Mutating a nanobody against a phage protein

The starting design was a 126-residue nanobody that sat with its three binding loops, the CDRs, against a phage protein. All structures and binding effects here were predicted by computer, not measured.

Target sequence: MHQNNLIYKGYRLTAKVSRAGGAIQLEAQPSGPVFTASITVVQAGAVQEGGDEYPVPQFAEGGFVYSPREAVHAAILHGREIVDGLTNTPS

Starting nanobody: EVQLLESGGGLVQAGDSLRLSCAASGRTSSIFDMGWFRQAPGKEREFVAAIYWRAGVAYYADSVKGRFTISRDNAKNTVYLQMNSLKPEDTAIYYCAAKLRGYSSSYYTPDTYNYWGQGTQVTVSS

Co-folded model of the target and the binder:
């Protein structure tokens, strides 16, 4: 999970990966675990009481992936979109 | 404490447009995102769209992508849902919802939202 963070345009993005059983998708019956993630966005170097945690759309509606790496990748991509919105800049 | 007031619902024909509004009042500085859910008779309340209050990034359920647009006016503490190309399947009570900062859930389900409006009926006849 250490590769789960990145500094992007002055923000630290940290993917928070969750392992899930069948509770998230009742019809799915995978033989192994499934993964989702959220993304935490904190302005780097600021005096902070904490960052904001954002859902990742594909997971927020019940989707999942079969590897932690895929979950991290999806979360980080979404975090860059969030930061672009916060800074009013394109990626 | 946040109060949400929806408006703009009504009866329209398939293919028509409607615009819903949701005005937030009270302690609105704590809002993380605002969104819309809908509930058709005999179905569970389902996610439609949400927008992050600060970042302005919007999300849509697959069933409404390309037809619905969510937007915000932070000066008025109001979100809008522009609904184009309406279908009979869009018939539902539409609820505005607000999620507060510090909430850690990663899902767009009704139980992750802290405040709700009373709902506004949208009926689309064929």
């Amino acid at each position: 999970m250490h590769q789960n963070n990145l500094i992007y345009k002055g923000y630290r993005l940290t993917a928070k990966v969750s392992r899930a059983g069948g509770a998230i998708q009742l019809e799915a019956q995978p033989s192994g675990p499934v993964f989702t993630a959220s993304i935490t966005v904190v302005q780097a170097g600021a005096v902070q009481e904490g960052g904001d945690e954002y859902p990742v759309p594909q997971f927020a509606e019940g989707g999942f992936v079969y590897s932690p790496r895929e979950a991290v990748h999806a979360a980080i991509l979404h975090g860059r979109e969030i930061v672009d919105g916060l800074t009013n800049t394109p990626s | 404490e946040v109060q949400l007031l929806e408006s703009g619902g009504g009866l329209v024909q398939a293919g028509d447009s409607l615009r819903l509004s949701c005005a937030a009042s009270g302690r609105t500085s704590s809002i993380f995102d605002m969104g819309w859910f809908r509930q058709a008779p005999g179905k569970e309340r389902e996610f439609v769209a949400a927008i992050y209050w600060r970042a302005g990034v919007a999300y849509y359920a697959d069933s409404v992508k390309g037809r619905f647009t969510i937007s915000r006016d932070n000066a008025k503490n109001t979100v809008y849902l522009q609904m184009n190309s309406l279908k009979p399947e869009d018939t539902a009570i539409y609820y505005c919802a607000a999620k507060l900062r510090g909430y850690s859930s990663s899902y767009y389900t009704p139980d992750t939202y802290n405040y709700w409006g009373q709902g506004t009926q949208v009926t689309v006849s064929s």

Numbering is sequential along each chain, not by an antibody scheme. In CDR1, Phe32 rested on the target's strand residues Asp52 and Tyr54. CDR2 covered the target's Tyr54, Pro55, Pro57 and a helix bearing His78, Glu81, Ile82 and Leu86. In CDR3, Arg101 formed a salt bridge with target Asp52, while Tyr107 and Tyr108 met target Ala60. Each design mutated the nanobody and was compared with the reference, the best design up to that point.

The first design combined Tyr103 to Arg and Ser106 to Trp in CDR3. Tyr103 had no lasting target contact, and Ser106 only grazed target Pro55. The design ranked better and became the reference. Arg103 merely brushed target Glu53, but Trp106 spread over the target's Lys16, Val17, Ser18, Ala37 and Ser38 and hydrogen-bonded to its Glu53. Covering these strands with a large ring probably helped, though the mutations were not tested separately.

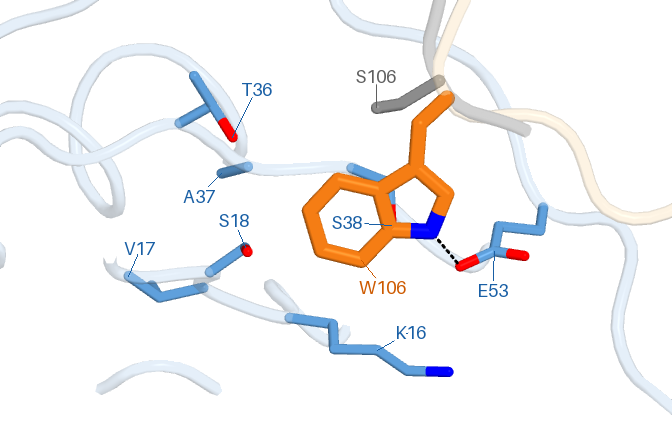
Ser106 to Trp near target Lys16, Ser18, Ala37 and Glu53, with the old side chain gray, the new one orange and the target blue. In every panel, a dashed line is a polar contact in that particular model; the text goes by what most predictions agree on, which may be fewer bonds.

Next came Ser104 to Arg and Tyr108 to Phe. Ser104 had hydrogen-bonded to target Glu53, and Tyr108 had lain against target Pro55, Pro57 and Ala60. This was a poorer predicted binder. Neither new residue held a contact, and Trp106 lost target Lys16, Ser18 and Ala37, suggesting that CDR3 had shifted.

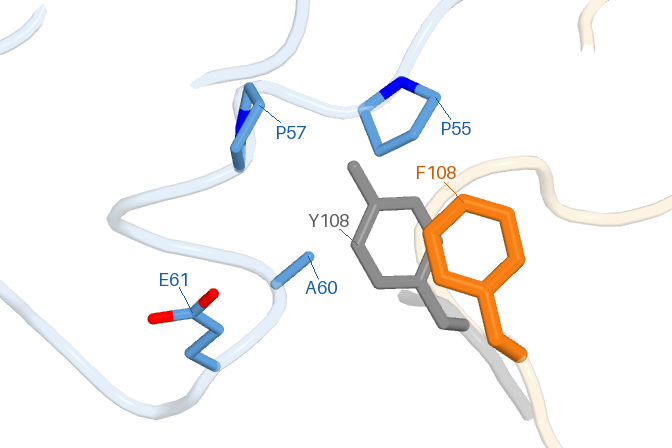
Tyr108 to Phe beside target Pro55, Pro57, Ala60 and Glu61.

Tyr108 to Phe was then paired with Arg103 to Ser, at the position that brushed target Glu53. The design scored below the reference. Again neither new residue engaged the target, and Trp106 lost the same partners, although the nanobody's Val57 gained target Ile82. The shared mutation hints that the tyrosine hydroxyl helped seat the loop.

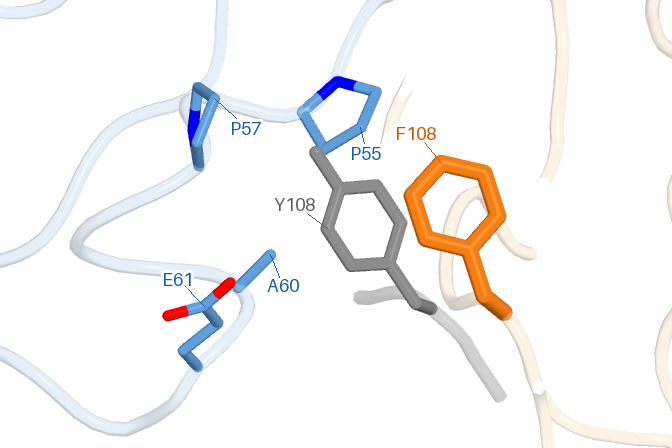
Tyr108 to Phe with target Pro55, Pro57 and Ala60.

Ser104 to Asp and Tyr108 to Asn altered the hydrogen-bond partner of target Glu53 and the ring over the target's prolines. The pair was predicted to be deleterious. Asp104 made no lasting contact, perhaps repelled by the glutamate, and Asn108 only hydrogen-bonded to the backbone of target Ala60. Trp106 slid toward that alanine, giving up much of its hold on the strands.

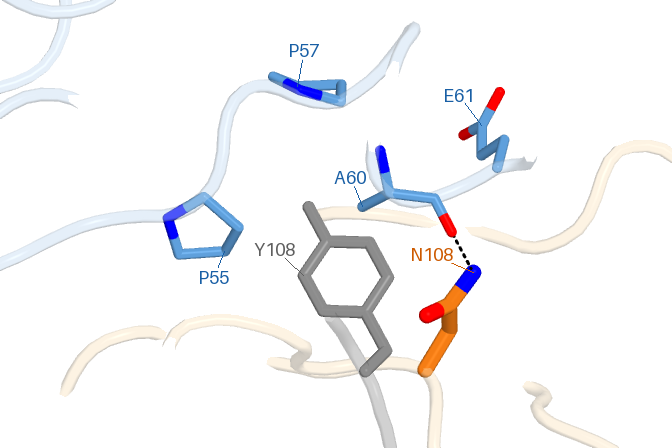
Tyr108 to Asn near target Pro55, Pro57 and Ala60.

Another design made Phe32 to Leu and Tyr108 to Ser, replacing the rings on target Asp52 and Tyr54 and on target Pro55, Pro57 and Ala60, respectively. It ranked far worse. The nanobody could not be placed reliably, so no contacts could be read. Shrinking either ring might have cost nonpolar packing.

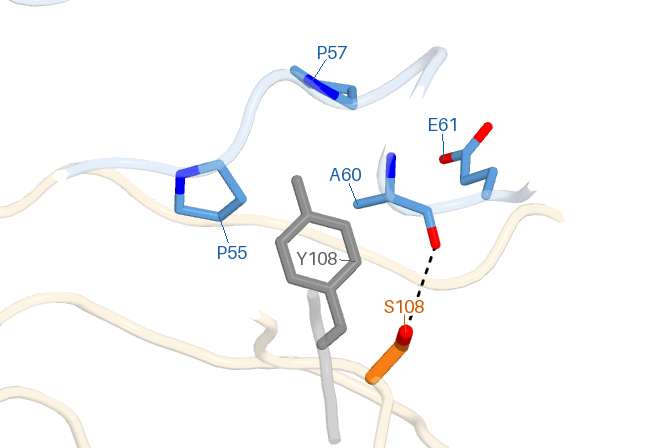
Tyr108 to Ser alongside target Pro55, Pro57 and Ala60.

Phe32 to Leu was also tried with Met34 to Ile, both in CDR1. Phe32 touched target Asp52 and Tyr54, while Met34 had no regular partner on the target. The result was a far better predicted binder and became the reference. Leu32 kept the same partners and Ile34 remained out of contact. Elsewhere, the nanobody's Tyr52, Ala55 and Arg101 gained packing against target His78, Ile82 and Asp52, respectively. The pair may have let the loops settle closer. Since leucine was acceptable here, Ser108 was the likelier problem in the previous design.

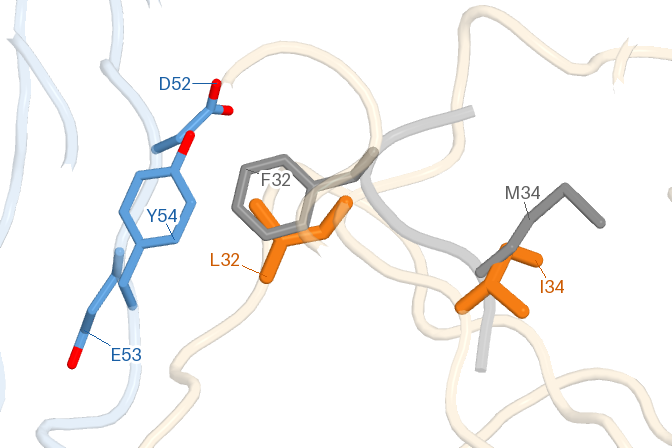
Phe32 to Leu and Met34 to Ile, with target Asp52, Glu53 and Tyr54.

Tyr59 to Lys in CDR2 came with Trp106 to Asn. Tyr59 had touched target Pro57 and hydrogen-bonded to target His78 and Glu81, and Trp106 had covered the strands. This design scored far below the reference. Lys59 kept the proline and formed a salt bridge with Glu81, but Asn106 only skimmed the surface, and the nanobody's Asp62 came near the like-charged target Glu61. The salt bridge apparently could not offset these changes.

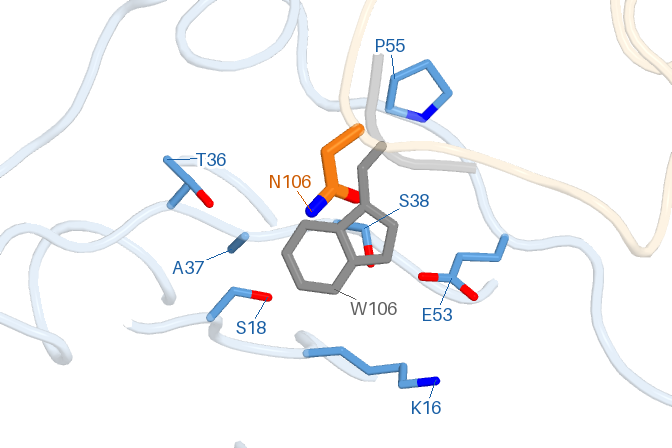
Trp106 to Asn facing target Lys16, Ser18, Ala37 and Glu53.

Ala55 to Glu and Trp106 to Thr changed a small CDR2 residue nestled against target Ile82, Gly85 and Leu86, along with the ring on the strands. Together they were predicted to be strongly deleterious. Glu55 hydrogen-bonded to target Tyr54 but put a charge beside the nonpolar Ile82 and Leu86. Thr106 made only glancing contacts, probably being too short to replace tryptophan.

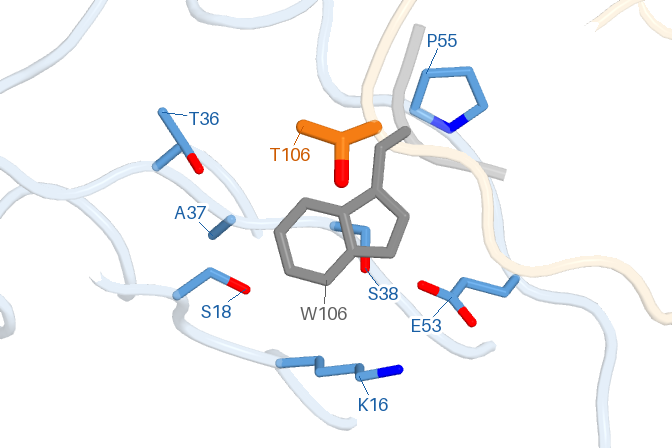
Trp106 to Thr facing target Lys16, Ser18, Ala37 and Glu53.

The next mutations were Tyr52 to His and Tyr59 to Ile. Tyr52 had touched target Tyr54, His78 and Ile82, hydrogen-bonding to His78 and the Pro55 backbone. Tyr59 had met target Pro57, His78 and Glu81. The pair was predicted to be beneficial and was carried forward in the new reference. His52 kept Tyr54 and Ile82, and Ile59 kept Pro57, but the tyrosines' hydrogen bonds vanished, as did a backbone bond from Tyr108 to target Ala60. The contacts do not explain the gain, though smaller residues may have eased crowding.

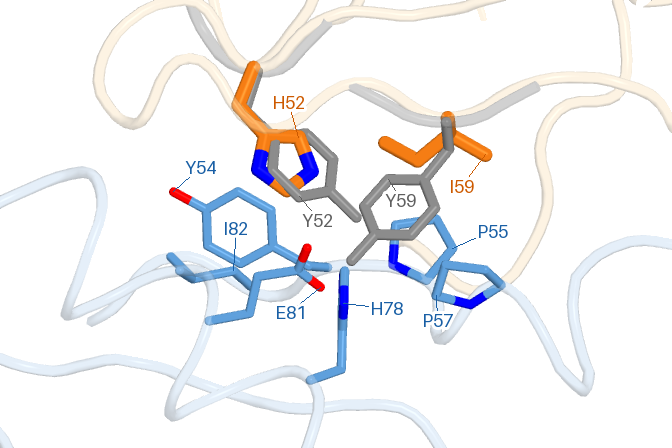
Tyr52 to His and Tyr59 to Ile, with target Tyr54, Pro57, His78 and Ile82.

Ile59 to Tyr and Tyr108 to Leu followed, at residues touching target Pro57 and target Pro55 and Ala60, respectively. The design ranked much worse. Tyr59 regained its hydrogen bond to target His78, and Leu108 kept both partners. However, His52 lost target Ile82, Ser104 lost target Glu53 and Ser105 lost target Pro55. Those disturbances may have outweighed the restored bond.

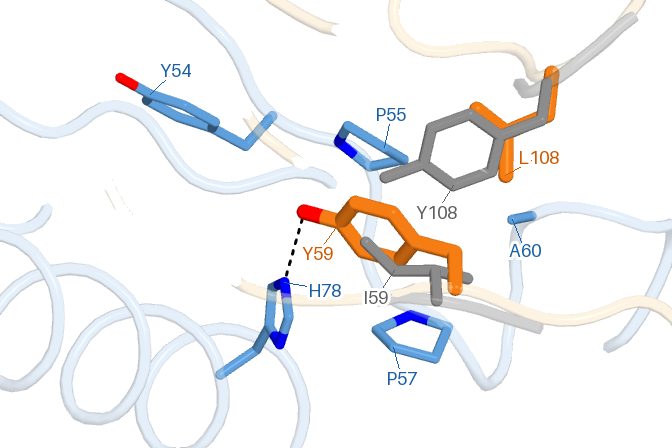
Ile59 to Tyr and Tyr108 to Leu, with target Pro55, Pro57, Ala60 and His78.

Arg54 to Gln and Tyr107 to His changed residues that leaned on target Leu86 and Ala60, respectively. The combination was predicted to be roughly neutral, and the reference stayed. Gln54 grazed Leu86, and His107 grazed target Pro55, Phe59 and Ala60. The original contacts therefore seemed to contribute little.

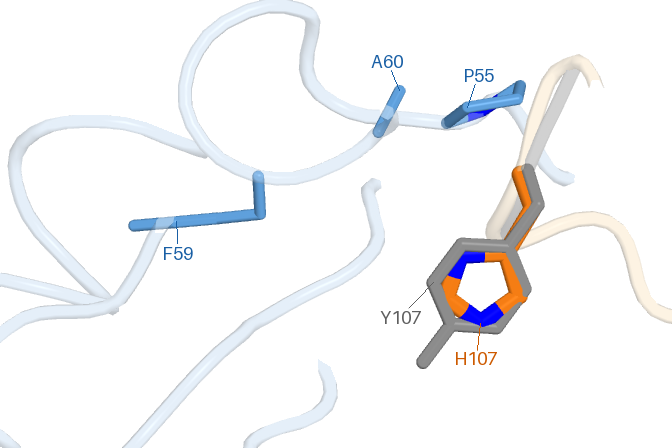
Tyr107 to His near target Pro55, Phe59 and Ala60.

In CDR3, Arg101 to His was joined by Gly102 to Arg. Arg101 had formed salt bridges with target Glu49 and Asp52, and Gly102 had lightly touched Asp52. This was a much poorer predicted binder. His101 and the backbone of Arg102 both hydrogen-bonded to Asp52, but the salt bridges were gone. A short, mostly uncharged histidine probably suited the acidic patch less well, and losing glycine may have strained the loop.

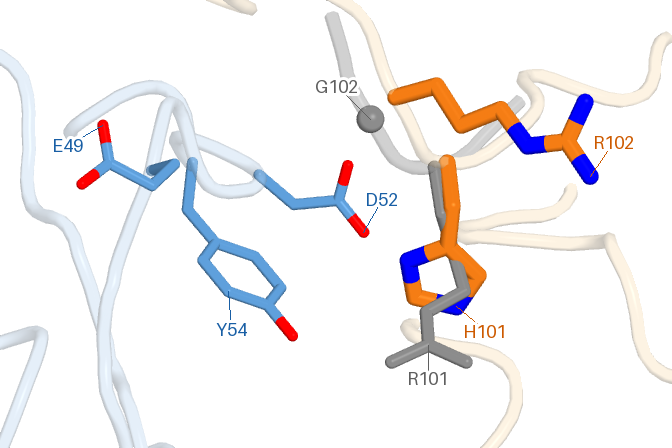
Arg101 to His and Gly102 to Arg, with target Glu49, Asp52 and Tyr54.

Ala55 to Ile was paired with Tyr107 to Glu. Ala55 sat against the target helix at Ile82, Gly85 and Leu86, and Tyr107 against target Ala60. The design scored well below the reference, with no dependable binding position. Isoleucine may have been too bulky beside the helix, or the new negative charge unwelcome on an already acidic surface.

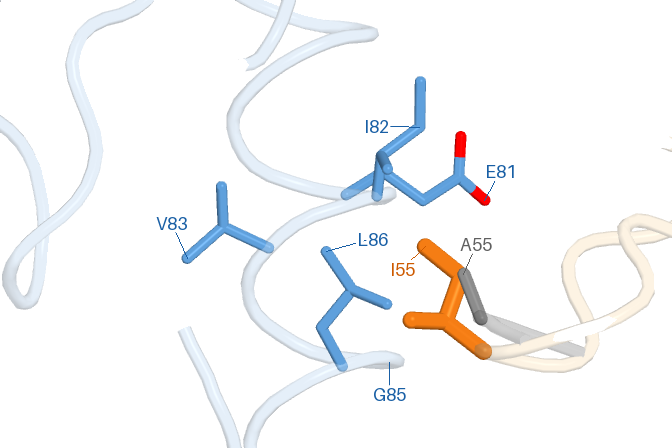
Ala55 to Ile, laid onto the earlier design's pose, near target Ile82, Gly85 and Leu86.

Leu32 to Gln and Tyr108 to Lys replaced the side chains on target Asp52 and Tyr54 and on target Pro55 and Ala60. They were predicted to be highly deleterious. The modelled complex was too uncertain to show contacts. Both mutations put strongly polar groups where hydrophobic packing had been, which plausibly loosened the fit.

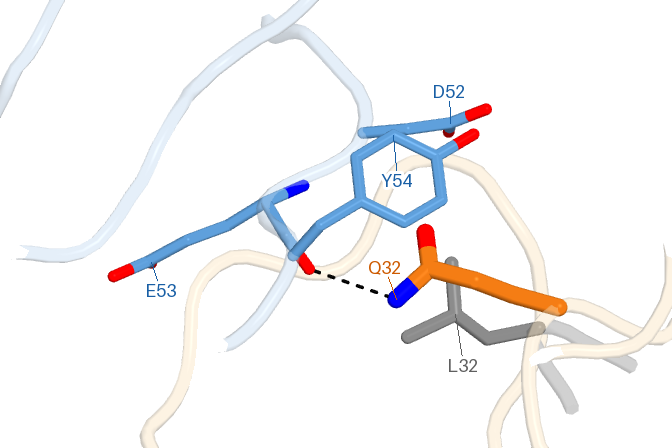
Leu32 to Gln beside target Asp52, Glu53 and Tyr54.

Val57 to Lys and Ser105 to Val altered residues resting on target Glu81 and Pro55, respectively. This design ranked far worse and had no trustworthy placement on the target. Lysine near a glutamate looks attractive on paper, but either larger side chain may have lacked room.

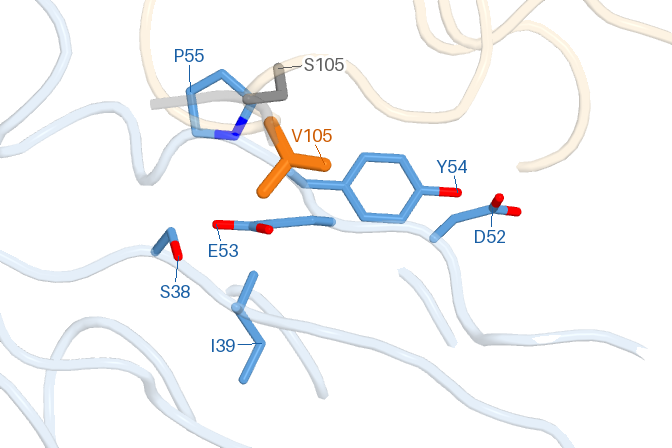
Ser105 to Val, laid onto the earlier design's pose, near target Ser38, Glu53 and Pro55.

Leu32 to Phe and His52 to Tyr restored two starting residues. Leu32 had touched target Asp52 and Tyr54, and His52 target Tyr54 and Ile82. The design scored far below the reference. Both rings kept those partners, and Tyr52 added a hydrogen bond to target His78, but Arg101 lost its packing against target Asp52, and Ser105 left target Pro55. Extra bulk around target Tyr54 may have nudged CDR3 away.

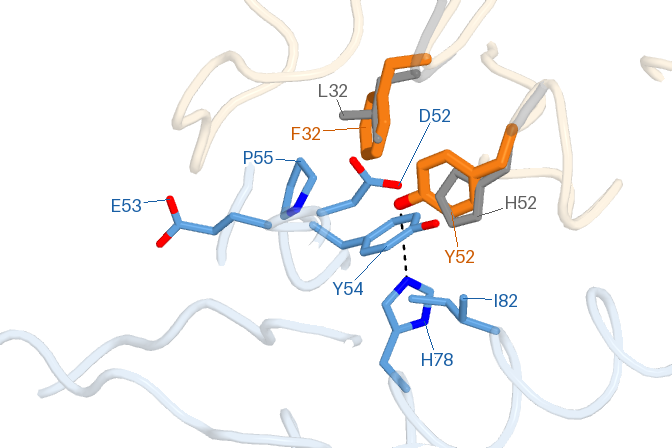
His52 to Tyr and Leu32 to Phe, with target Asp52, Tyr54, His78 and Ile82.

His52 to Tyr was also combined with Trp106 to Ser, changing the contact with target Tyr54 and Ile82 and the ring over the strands. It was a poorer predicted binder. Tyr52 recovered its hydrogen bonds to target His78 and the Pro55 backbone, while Ser106 made only faint contacts. Lost strand coverage is a likely cause, though the contacts do not explain why the drop was milder than in the previous design.

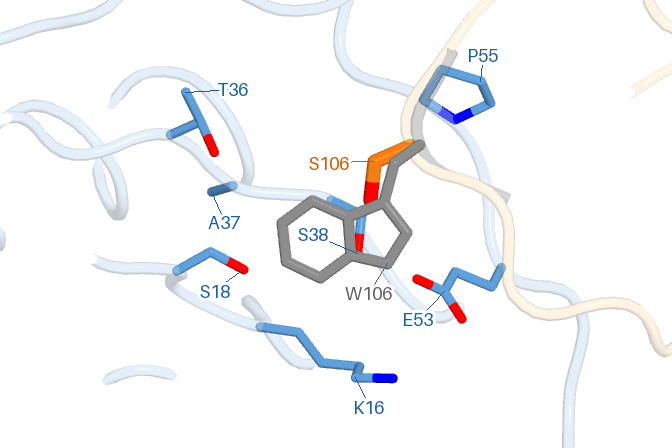
Trp106 to Ser facing target Lys16, Ser18, Ala37 and Glu53.

The best design overall carried Phe32 to Leu, Met34 to Ile, Tyr52 to His, Tyr59 to Ile, Tyr103 to Arg and Ser106 to Trp. It ranked far better than the start, and its interface, which also included framework Phe47 against target Glu61, was predicted with confidence.

Final nanobody: EVQLLESGGGLVQAGDSLRLSCAASGRTSSILDIGWFRQAPGKEREFVAAIHWRAGVAIYADSVKGRFTISRDNAKNTVYLQMNSLKPEDTAIYYCAAKLRGRSSWYYTPDTYNYWGQGTQVTVSS

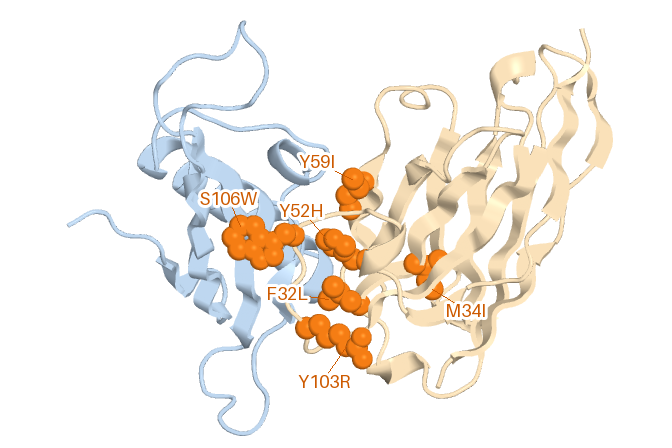
The final complex, with the target pale blue, the nanobody pale orange and side chains that differ from the start as orange spheres.

Because mutations came in pairs, each position's role remains an inference. In CDR3, the predictions favor tryptophan at 106 over the target's strands, arginine at 101 facing target Glu49 and Asp52, and tyrosine at 108 on target Pro55 and Ala60, with Gly102, Ser104 and Ser105 kept small. In the other loops they favor compact side chains: leucine at 32 and histidine at 52 around target Tyr54, isoleucine at 34, alanine at 55 and valine at 57 against the helix, and isoleucine at 59 on target Pro57. Nanobody positions 54 and 107 tolerated glutamine and histidine. The predictions argue against shrinking Trp106, replacing Tyr108, adding bulk or charge beside the helix, and trading existing packing for an extra hydrogen bond or salt bridge.